How do you grip a surface where leucines, isoleucines and prolines lie alongside exposed backbone groups and a few charged side chains? That is the problem posed by this site on a DUF302 domain-containing protein from Actinomycetes. A binder has to cover the greasy parts without burying polar groups that have no partner.

Target sequence: MTYGTAVTLDSPYAETVEQVREALREQGFGILTEIDVQATMREKLGEETGPYLILGACNPPLAHRALTADPSIGLLLPCNVVVRADGGRTVVEALDPDLMVSVTGKPELEPVAAEAKARLAAALAAVRAASGGGREAGAVPKA

The starting design is a 65-residue minibinder with three helices: GGDEDIERELLRQQREASKEIFDRFEKKIKDPERRRKLRAVFDEAKEKDDPSGLQLAAKLAVAYA

Predicted structure:
């Protein structure tokens, strides 16, 4: 089982972050949470990391269907999208919404997960196209 | 509206889940200085009702444990 899908891009980190925000918006996702991991690690913990951003993406109609099927689904949502610097390139990773189904065991979440997965894939494809055809990094491995 | 209500509920659940995870894993952090600094991050996020800060504190508590 993989946790998500990733693309690796030659675009600079800051430019890629903006492309990701636009691509998610075009697919109907708002950004509910943002975690600037680098800034917090440096400022609060005195530890240096590379640029690393976690975006909590939410499509409200899909979230509503998920909450209806499982009122506790907020433990798994919103869908995280990671943007991180990697050796002069930028990696974008999106969580696999099929985890909703596998973790909850509720098959009624399958259509919700499938639509969320399709929209996230379209967002990643748009980011890749905007950056001139970045390299796909394959499925996101387990930690 | 309806979309804003859904988003608010998801954020409420995320804040509660993050607090529960932090409480469970904080005491397992071996490095006392990291534990102290991370507690400060968590307390500030909790005071501000900040779902992003709470989530990061929880993630780091698990990672440092």
């Amino acid at each position: 089982m993989t946790y998500g899908t990733a693309v690796t891009l030659d675009s600079p980190y800051a430019e890629t972050v903006e492309q990701v925000r636009e691509a998610l918006r075009e697919q109907g996702f708002g950004i509910l949470t943002e975690i600037d991991v680098q800034a917090t690690m440096r400022e609060k913990l005195g530890e240096e990391t590379g640029p690393y951003l976690i975006l909590g993406a939410c499509n409200p109609p899909l979230a509503h269907r998920a909450l209806t099927a499982d009122p506790s689904i907020g433990l798994l949502l919103p869908c995280n999208v990671v943007v991180r610097a990697d050796g002069g390139r930028t990696v974008v990773e999106a969580l696999d919404p099929d985890l909703m189904v596998s973790v909850t065991g509720k098959p009624e979440l399958e259509p919700v997960a499938a639509e969320a997965k399709a929209r996230l894939a379209a967002a990643l494809a748009a980011v890749r196209a905007a950056s001139g055809g970045g390299r796909e990094a394959g499925a996101v491995p387990k930690a | 509206g309806g979309d804003e209500d859904i988003e608010r509920e998801l954020l409420r659940q995320q804040r509660e889940a993050s607090k529960e995870i932090f409480d469970r894993f904080e005491k397992k952090i071996k490095d006392p200085e990291r534990r102290r600094k991370l507690r400060a991050v968590f307390d500030e996020a909790k005071e501000k009702d900040d779902p992003s800060g709470l989530q990061l504190a929880a993630k780091l508590a698990v990672a440092y444990a």

All structures and effects on binding here are a model's predictions, presumably reasonable but never measured. Each mutant is built on and compared with the reference, meaning the best design so far, which at first is the starting design.

## Mutant 1: Q14R

Q14, on binder helix 1, hydrogen-bonds to the backbone of target G74 and L77 and rests against target P78. Arginine is predicted to be severely damaging, and the binder can no longer be placed reliably. The longer, charged side chain probably fits this loop less well than a neutral amide does.

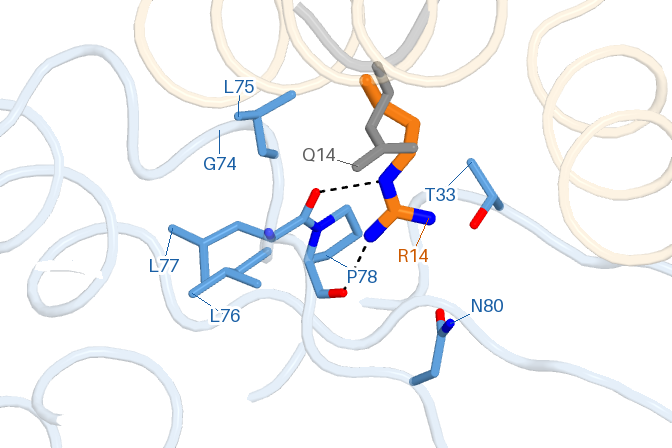
Q14R near target G74, L77 and P78, with the old side chain in gray, the new one in orange and target residues in blue. Only one of the repeated predictions is pictured each time, with dashes for its possible hydrogen bonds; some don't hold up in repeat predictions, and the text doesn't count them.

## Mutant 2: L60W

On binder helix 3, L60 lies against target M41. With tryptophan, the modelled interface deteriorates sharply. No dependable binding arrangement emerges, so it is only an inference that the indole is too bulky to sit against this target helix.

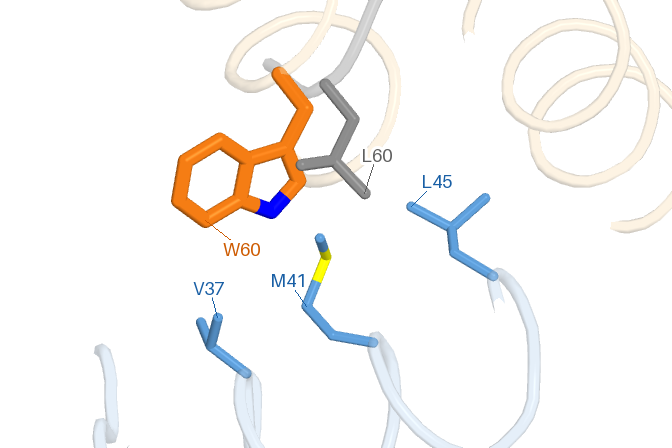
L60W with target V37, M41 and L45.

## Mutant 3: L11Y

L11 of binder helix 1 makes a leucine-to-leucine contact with target L32. Tyrosine here is predicted to be highly damaging, leaving the binder's position uncertain. A long, flat ring with a polar tip may be a poor match for this aliphatic contact.

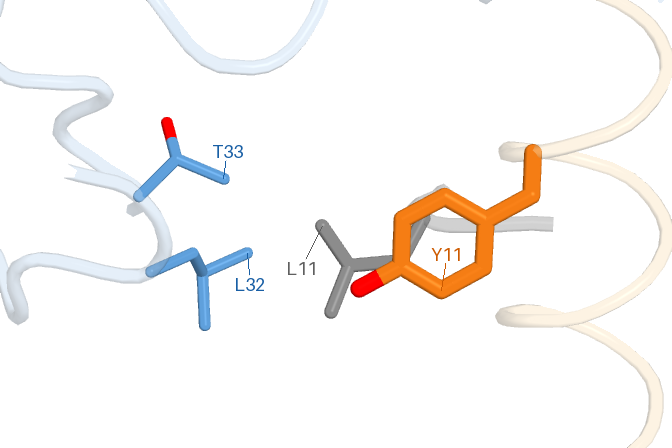
L11Y beside target L32 and T33.

## Mutant 4: E7Y

E7, also on helix 1, leans on target L32 and P60. The mutation is predicted to be tolerated, with no clear change, and the reference keeps E7. Tyrosine preserves those contacts, reaches target C58 and hydrogen-bonds to the backbone of target G30. The contacts alone do not explain why these additions bring no gain.

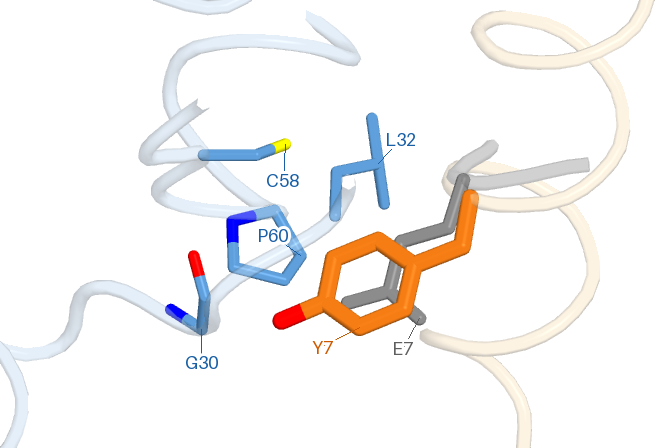
E7Y with target G30, L32, C58 and P60.

## Mutant 5: L11V

Valine shortens binder L11, the side chain resting on target L32. The modelled interface deteriorates, and the complex is too uncertain to read contacts from. Valine branches closer to the backbone and favors helices less than leucine, so either reach or helix stability could be responsible.

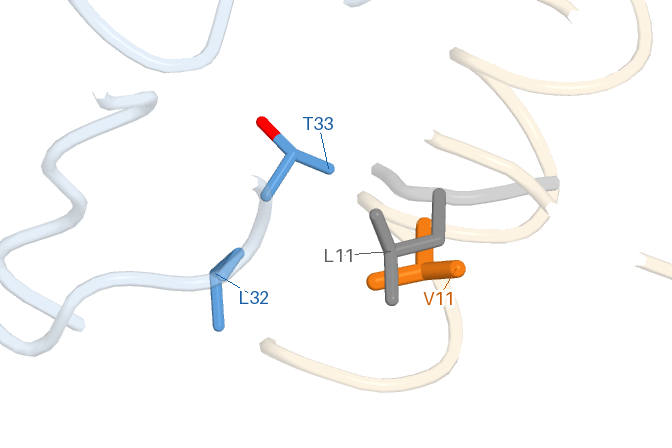
L11V next to target L32 and T33.

## Mutant 6: G53Q

G53, early in binder helix 3, has no consistent contact with the target. Glutamine is predicted to be strongly advantageous, and this mutant becomes the reference. The new side chain hydrogen-bonds to target T40. Replacing a flexible glycine probably also steadies the helix, though this comparison cannot separate the two effects.

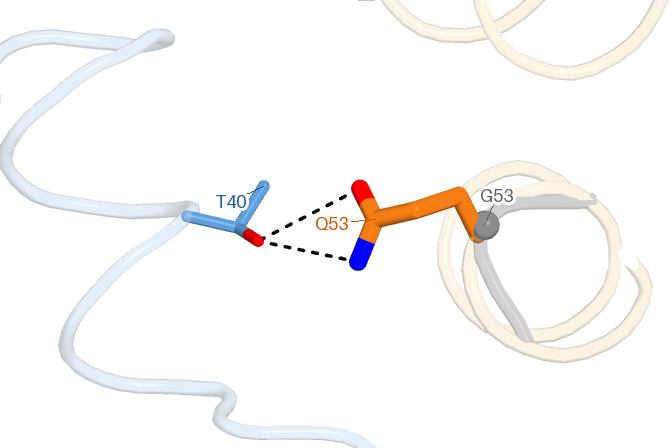
G53Q with target T40.

## Mutant 7: I6L

I6, near the start of binder helix 1, sits against target A63 and H64. Swapping it for its isomer is predicted to be damaging. Leucine keeps those partners and adds target P60 and L67, but binder E9 loses its own contact with L67. The different branching may shift how the binder and target helices meet.

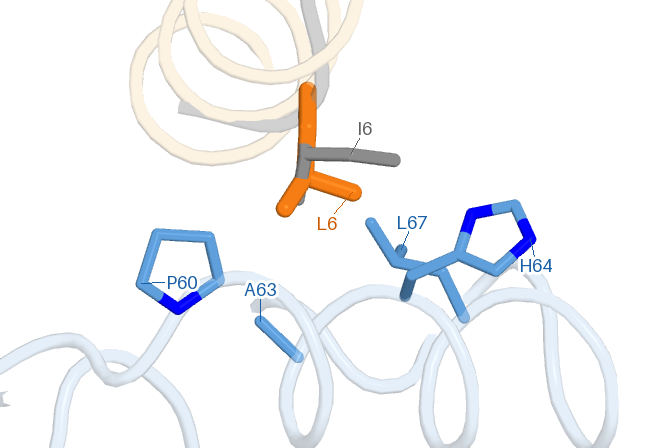
I6L among target P60, A63, H64 and L67.

## Mutant 8: Q13F

Q13 on binder helix 1 hydrogen-bonds to the backbone of target P71 and G74 and touches target S72 and G74. When it becomes phenylalanine, the modelled interface deteriorates. The ring meets target L67 and G74, while binder E9 loses touch with L67. The likely cost is the hydrogen bonding to the loop, which a hydrocarbon ring cannot replace.

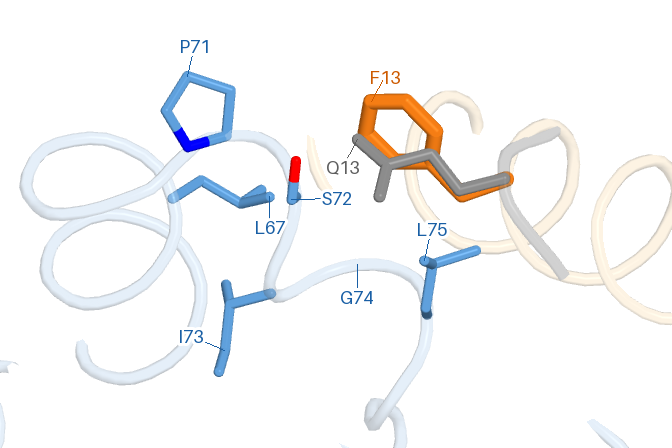
Q13F with target L67 and the stretch from P71 to L75.

## Mutant 9: L11P

Proline replaces binder L11, which contacts target L32 from within helix 1. The change is predicted to be very damaging, and no trustworthy complex results. Proline lacks the backbone NH that a helix relies on, so it probably distorts helix 1 as well as removing leucine's fit.

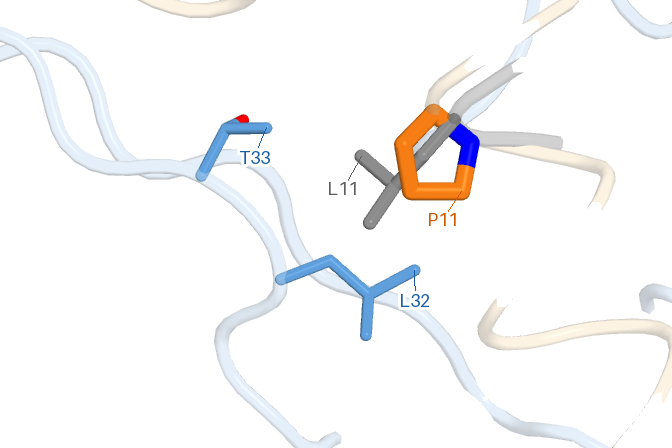
L11P near target L32 and T33.

## Mutant 10: L10V

In the current reference, L10 on binder helix 1 touches target L32 and L67. With valine the modelled interface improves, making L10V/G53Q the reference. V10 keeps target L32 and trades L67 for L77 and P78. Elsewhere, binder I6 gains target P60 and binder A17 gains target L75, which suggests that the smaller residue lets the whole helix settle more snugly.

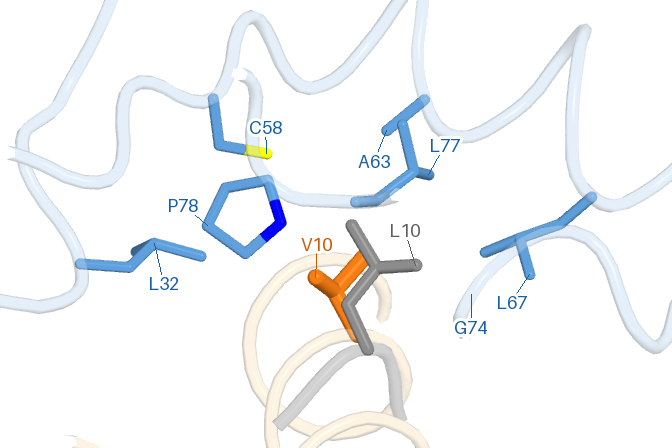
L10V with target L32, L67, L77 and P78.

## Mutant 11: I6Y

Binder I6 now nestles against target P60, A63 and H64. Tyrosine in its place is predicted to be damaging. It hydrogen-bonds to target H64 and touches H64 and L67, but gives up P60 and A63. Apparently the new polar contact does not repay the loss of isoleucine's compact fit.

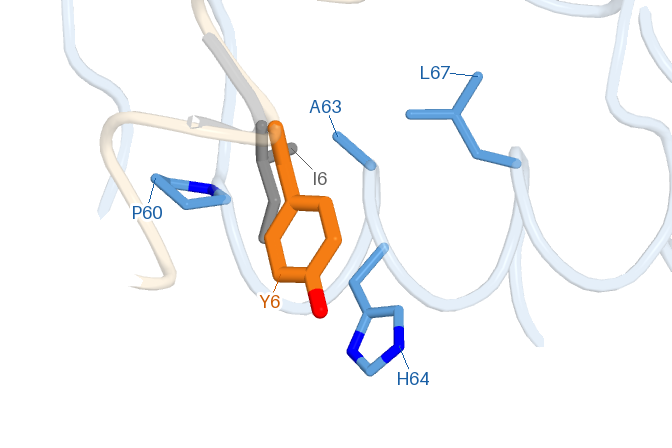
I6Y alongside target P60, A63, H64 and L67.

## Mutant 12: I6F

Phenylalanine takes the place of the same isoleucine, facing target P60, A63 and H64. Here the modelled interface deteriorates badly. The ring retains only target H64, and binder V10 loses target P78. It plausibly fits as awkwardly as tyrosine, without a hydroxyl to offer some compensation.

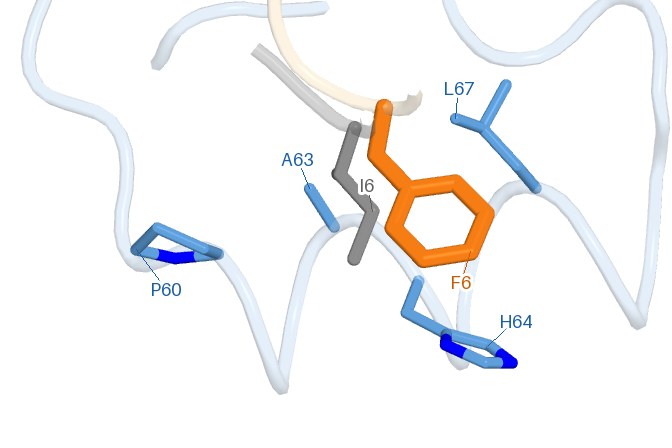
I6F with target P60, A63, H64 and L67.

## Mutant 13: K59F

K59 on binder helix 3 lies along target I54, a strand residue. Phenylalanine is predicted to be strongly damaging. It finds no lasting target contact, and binder Q55 loses a hydrogen bond to target N80. Lysine's flexible carbon chain can probably cover the isoleucine while its charge stays in water, an arrangement that a rigid ring cannot copy.

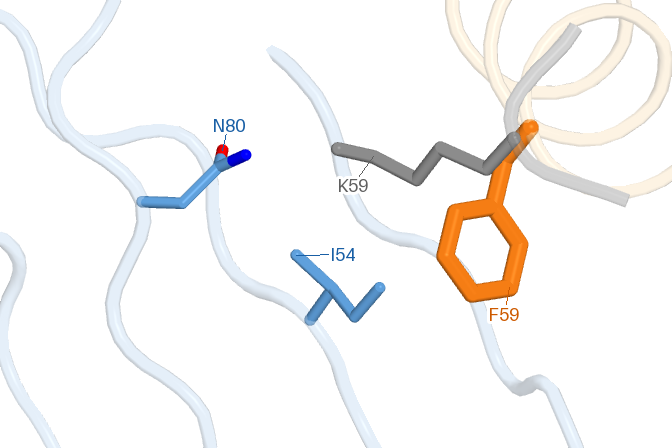
K59F near target I54 and N80.

## Mutant 14: R34E

R34 on binder helix 2 forms a salt bridge with target E47. On reversing the charge, the modelled interface deteriorates greatly. The new glutamate has no stable partner on the target. Loss of the ion pair is the simplest explanation, perhaps compounded by repulsion between the acids.

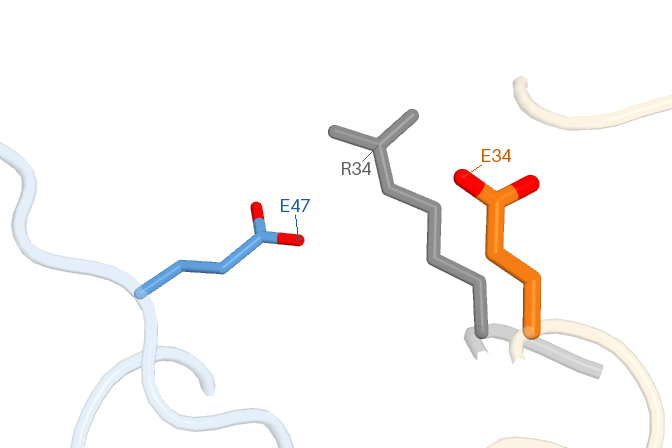
R34E with target E47.

## Mutant 15: S52Y

S52, at the beginning of binder helix 3, hydrogen-bonds to the backbone of target E34. Tyrosine is predicted to be severely damaging, and the binder has no well-defined placement. So close to the target's main chain, there is probably no room for an aromatic ring.

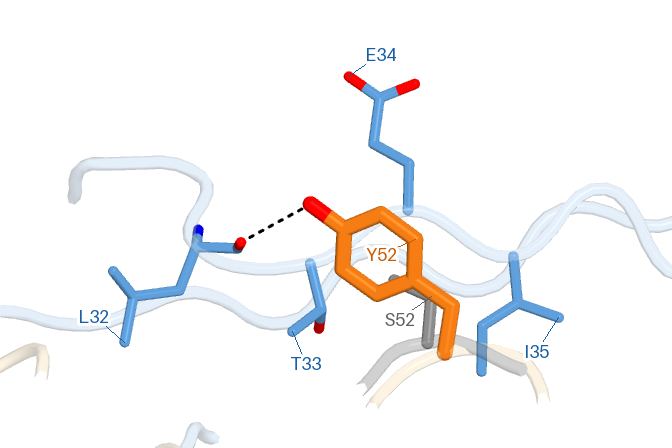
S52Y beside target L32, T33, E34 and I35.

## Mutant 16: S52G

Glycine removes the side chain of binder S52, the hydrogen-bond partner of the target E34 backbone. This is predicted to be advantageous, and the reference becomes L10V/S52G/G53Q. G52 only grazes target T33 and I35, so its contacts do not explain the gain. Taken with the tyrosine result, it suggests that clearance matters more here than the hydrogen bond.

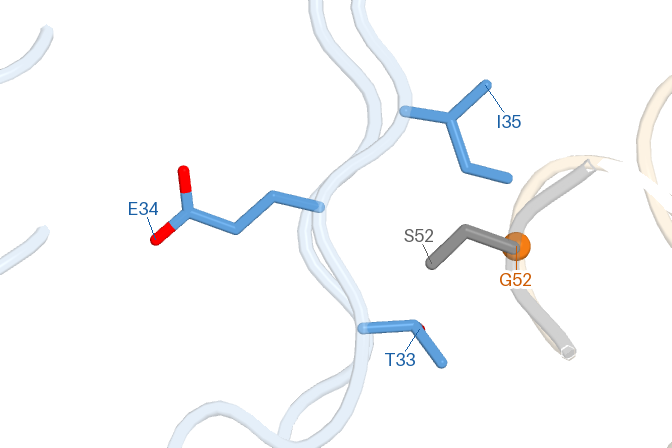
S52G with target T33, E34 and I35.

## Mutant 17: Q14R

Arginine replaces binder Q14 in the updated reference, where the glutamine hydrogen-bonds to the backbone of target L77. The modelled interface again deteriorates steeply. This time the contacts can be read: R14 bonds to the backbone of target L75 and L77, while binder Y64 loses its contact with target L45. Accommodating the longer side chain may tilt the binder enough to disturb helix 3.

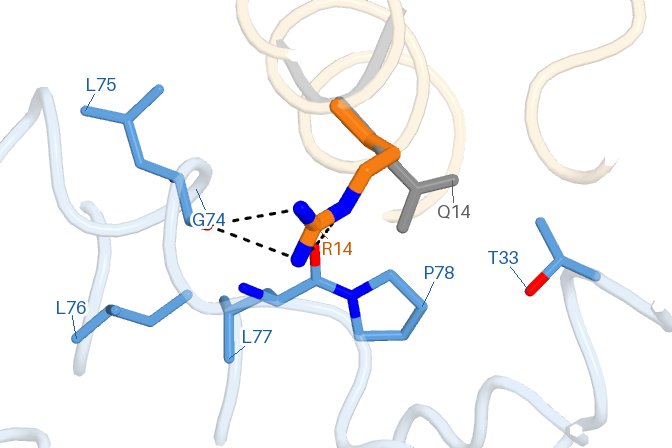
Q14R with target T33 and the stretch from G74 to P78.

## Mutant 18: L38K

L38 on binder helix 2 makes only glancing contact with target L45. Lysine is predicted to be highly damaging, with no reliable bound position. Such a light contact hardly accounts for the effect. The leucine may instead help hold the binder's own helices together, in a place where a charge is costly.

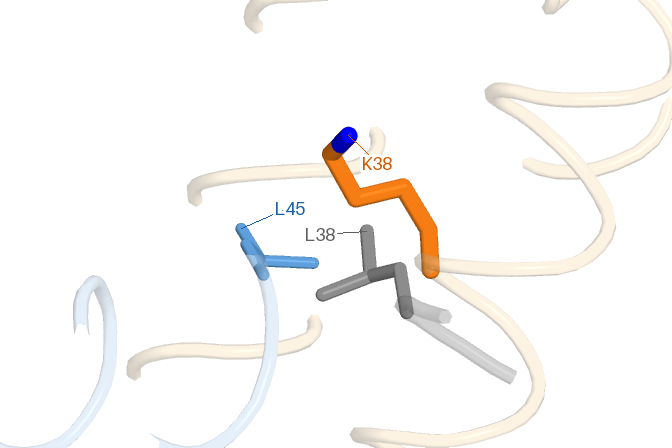
L38K near target L45.

## What this target wants from a binder

The best design overall is L10V/S52G/G53Q. Its interface is modelled with confidence and is predicted to be far better than that of the starting design.

Final sequence: GGDEDIEREVLRQQREASKEIFDRFEKKIKDPERRRKLRAVFDEAKEKDDPGQLQLAAKLAVAYA

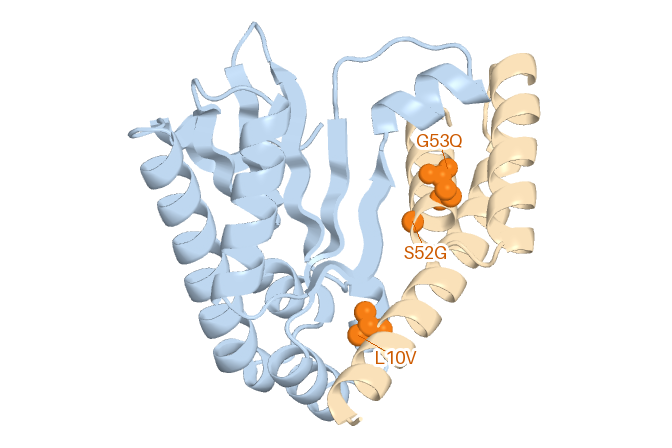
The final complex, with the target in pale blue, the binder in pale orange and the side chains that differ from the start as orange spheres.

On binder helix 1, the predictions favor aliphatic residues of particular shapes: isoleucine at 6 against target P60, A63 and H64, valine at 10 against target L32, L77 and P78, and leucine at 11 against target L32. Glutamines at 13 and 14 supply neutral hydrogen bonds to the target backbone at P71, G74 and L77. Position 7 accepts either glutamate or tyrosine.

On helix 3, they favor glycine at 52, beside target T33 and I35, followed by glutamine at 53 to reach target T40. Binder Q55, L56, K59, L60 and Y64 cover the nonpolar surface formed by target I35, V37, M41, L45 and I54. On helix 2, they favor a positive charge at 34 opposite target E47 and a retained leucine at 38. Binder E44 also pairs with target K44, though no mutant tests that salt bridge.

The models argue against aromatic rings at binder positions 6, 11, 13, 52, 59 and 60, proline within helix 1, arginine at 14, an acid at 34 and lysine at 38. Touching more of the target does not by itself improve the predicted binding, so judge each side chain by its fit and by what happens to the rest of the interface.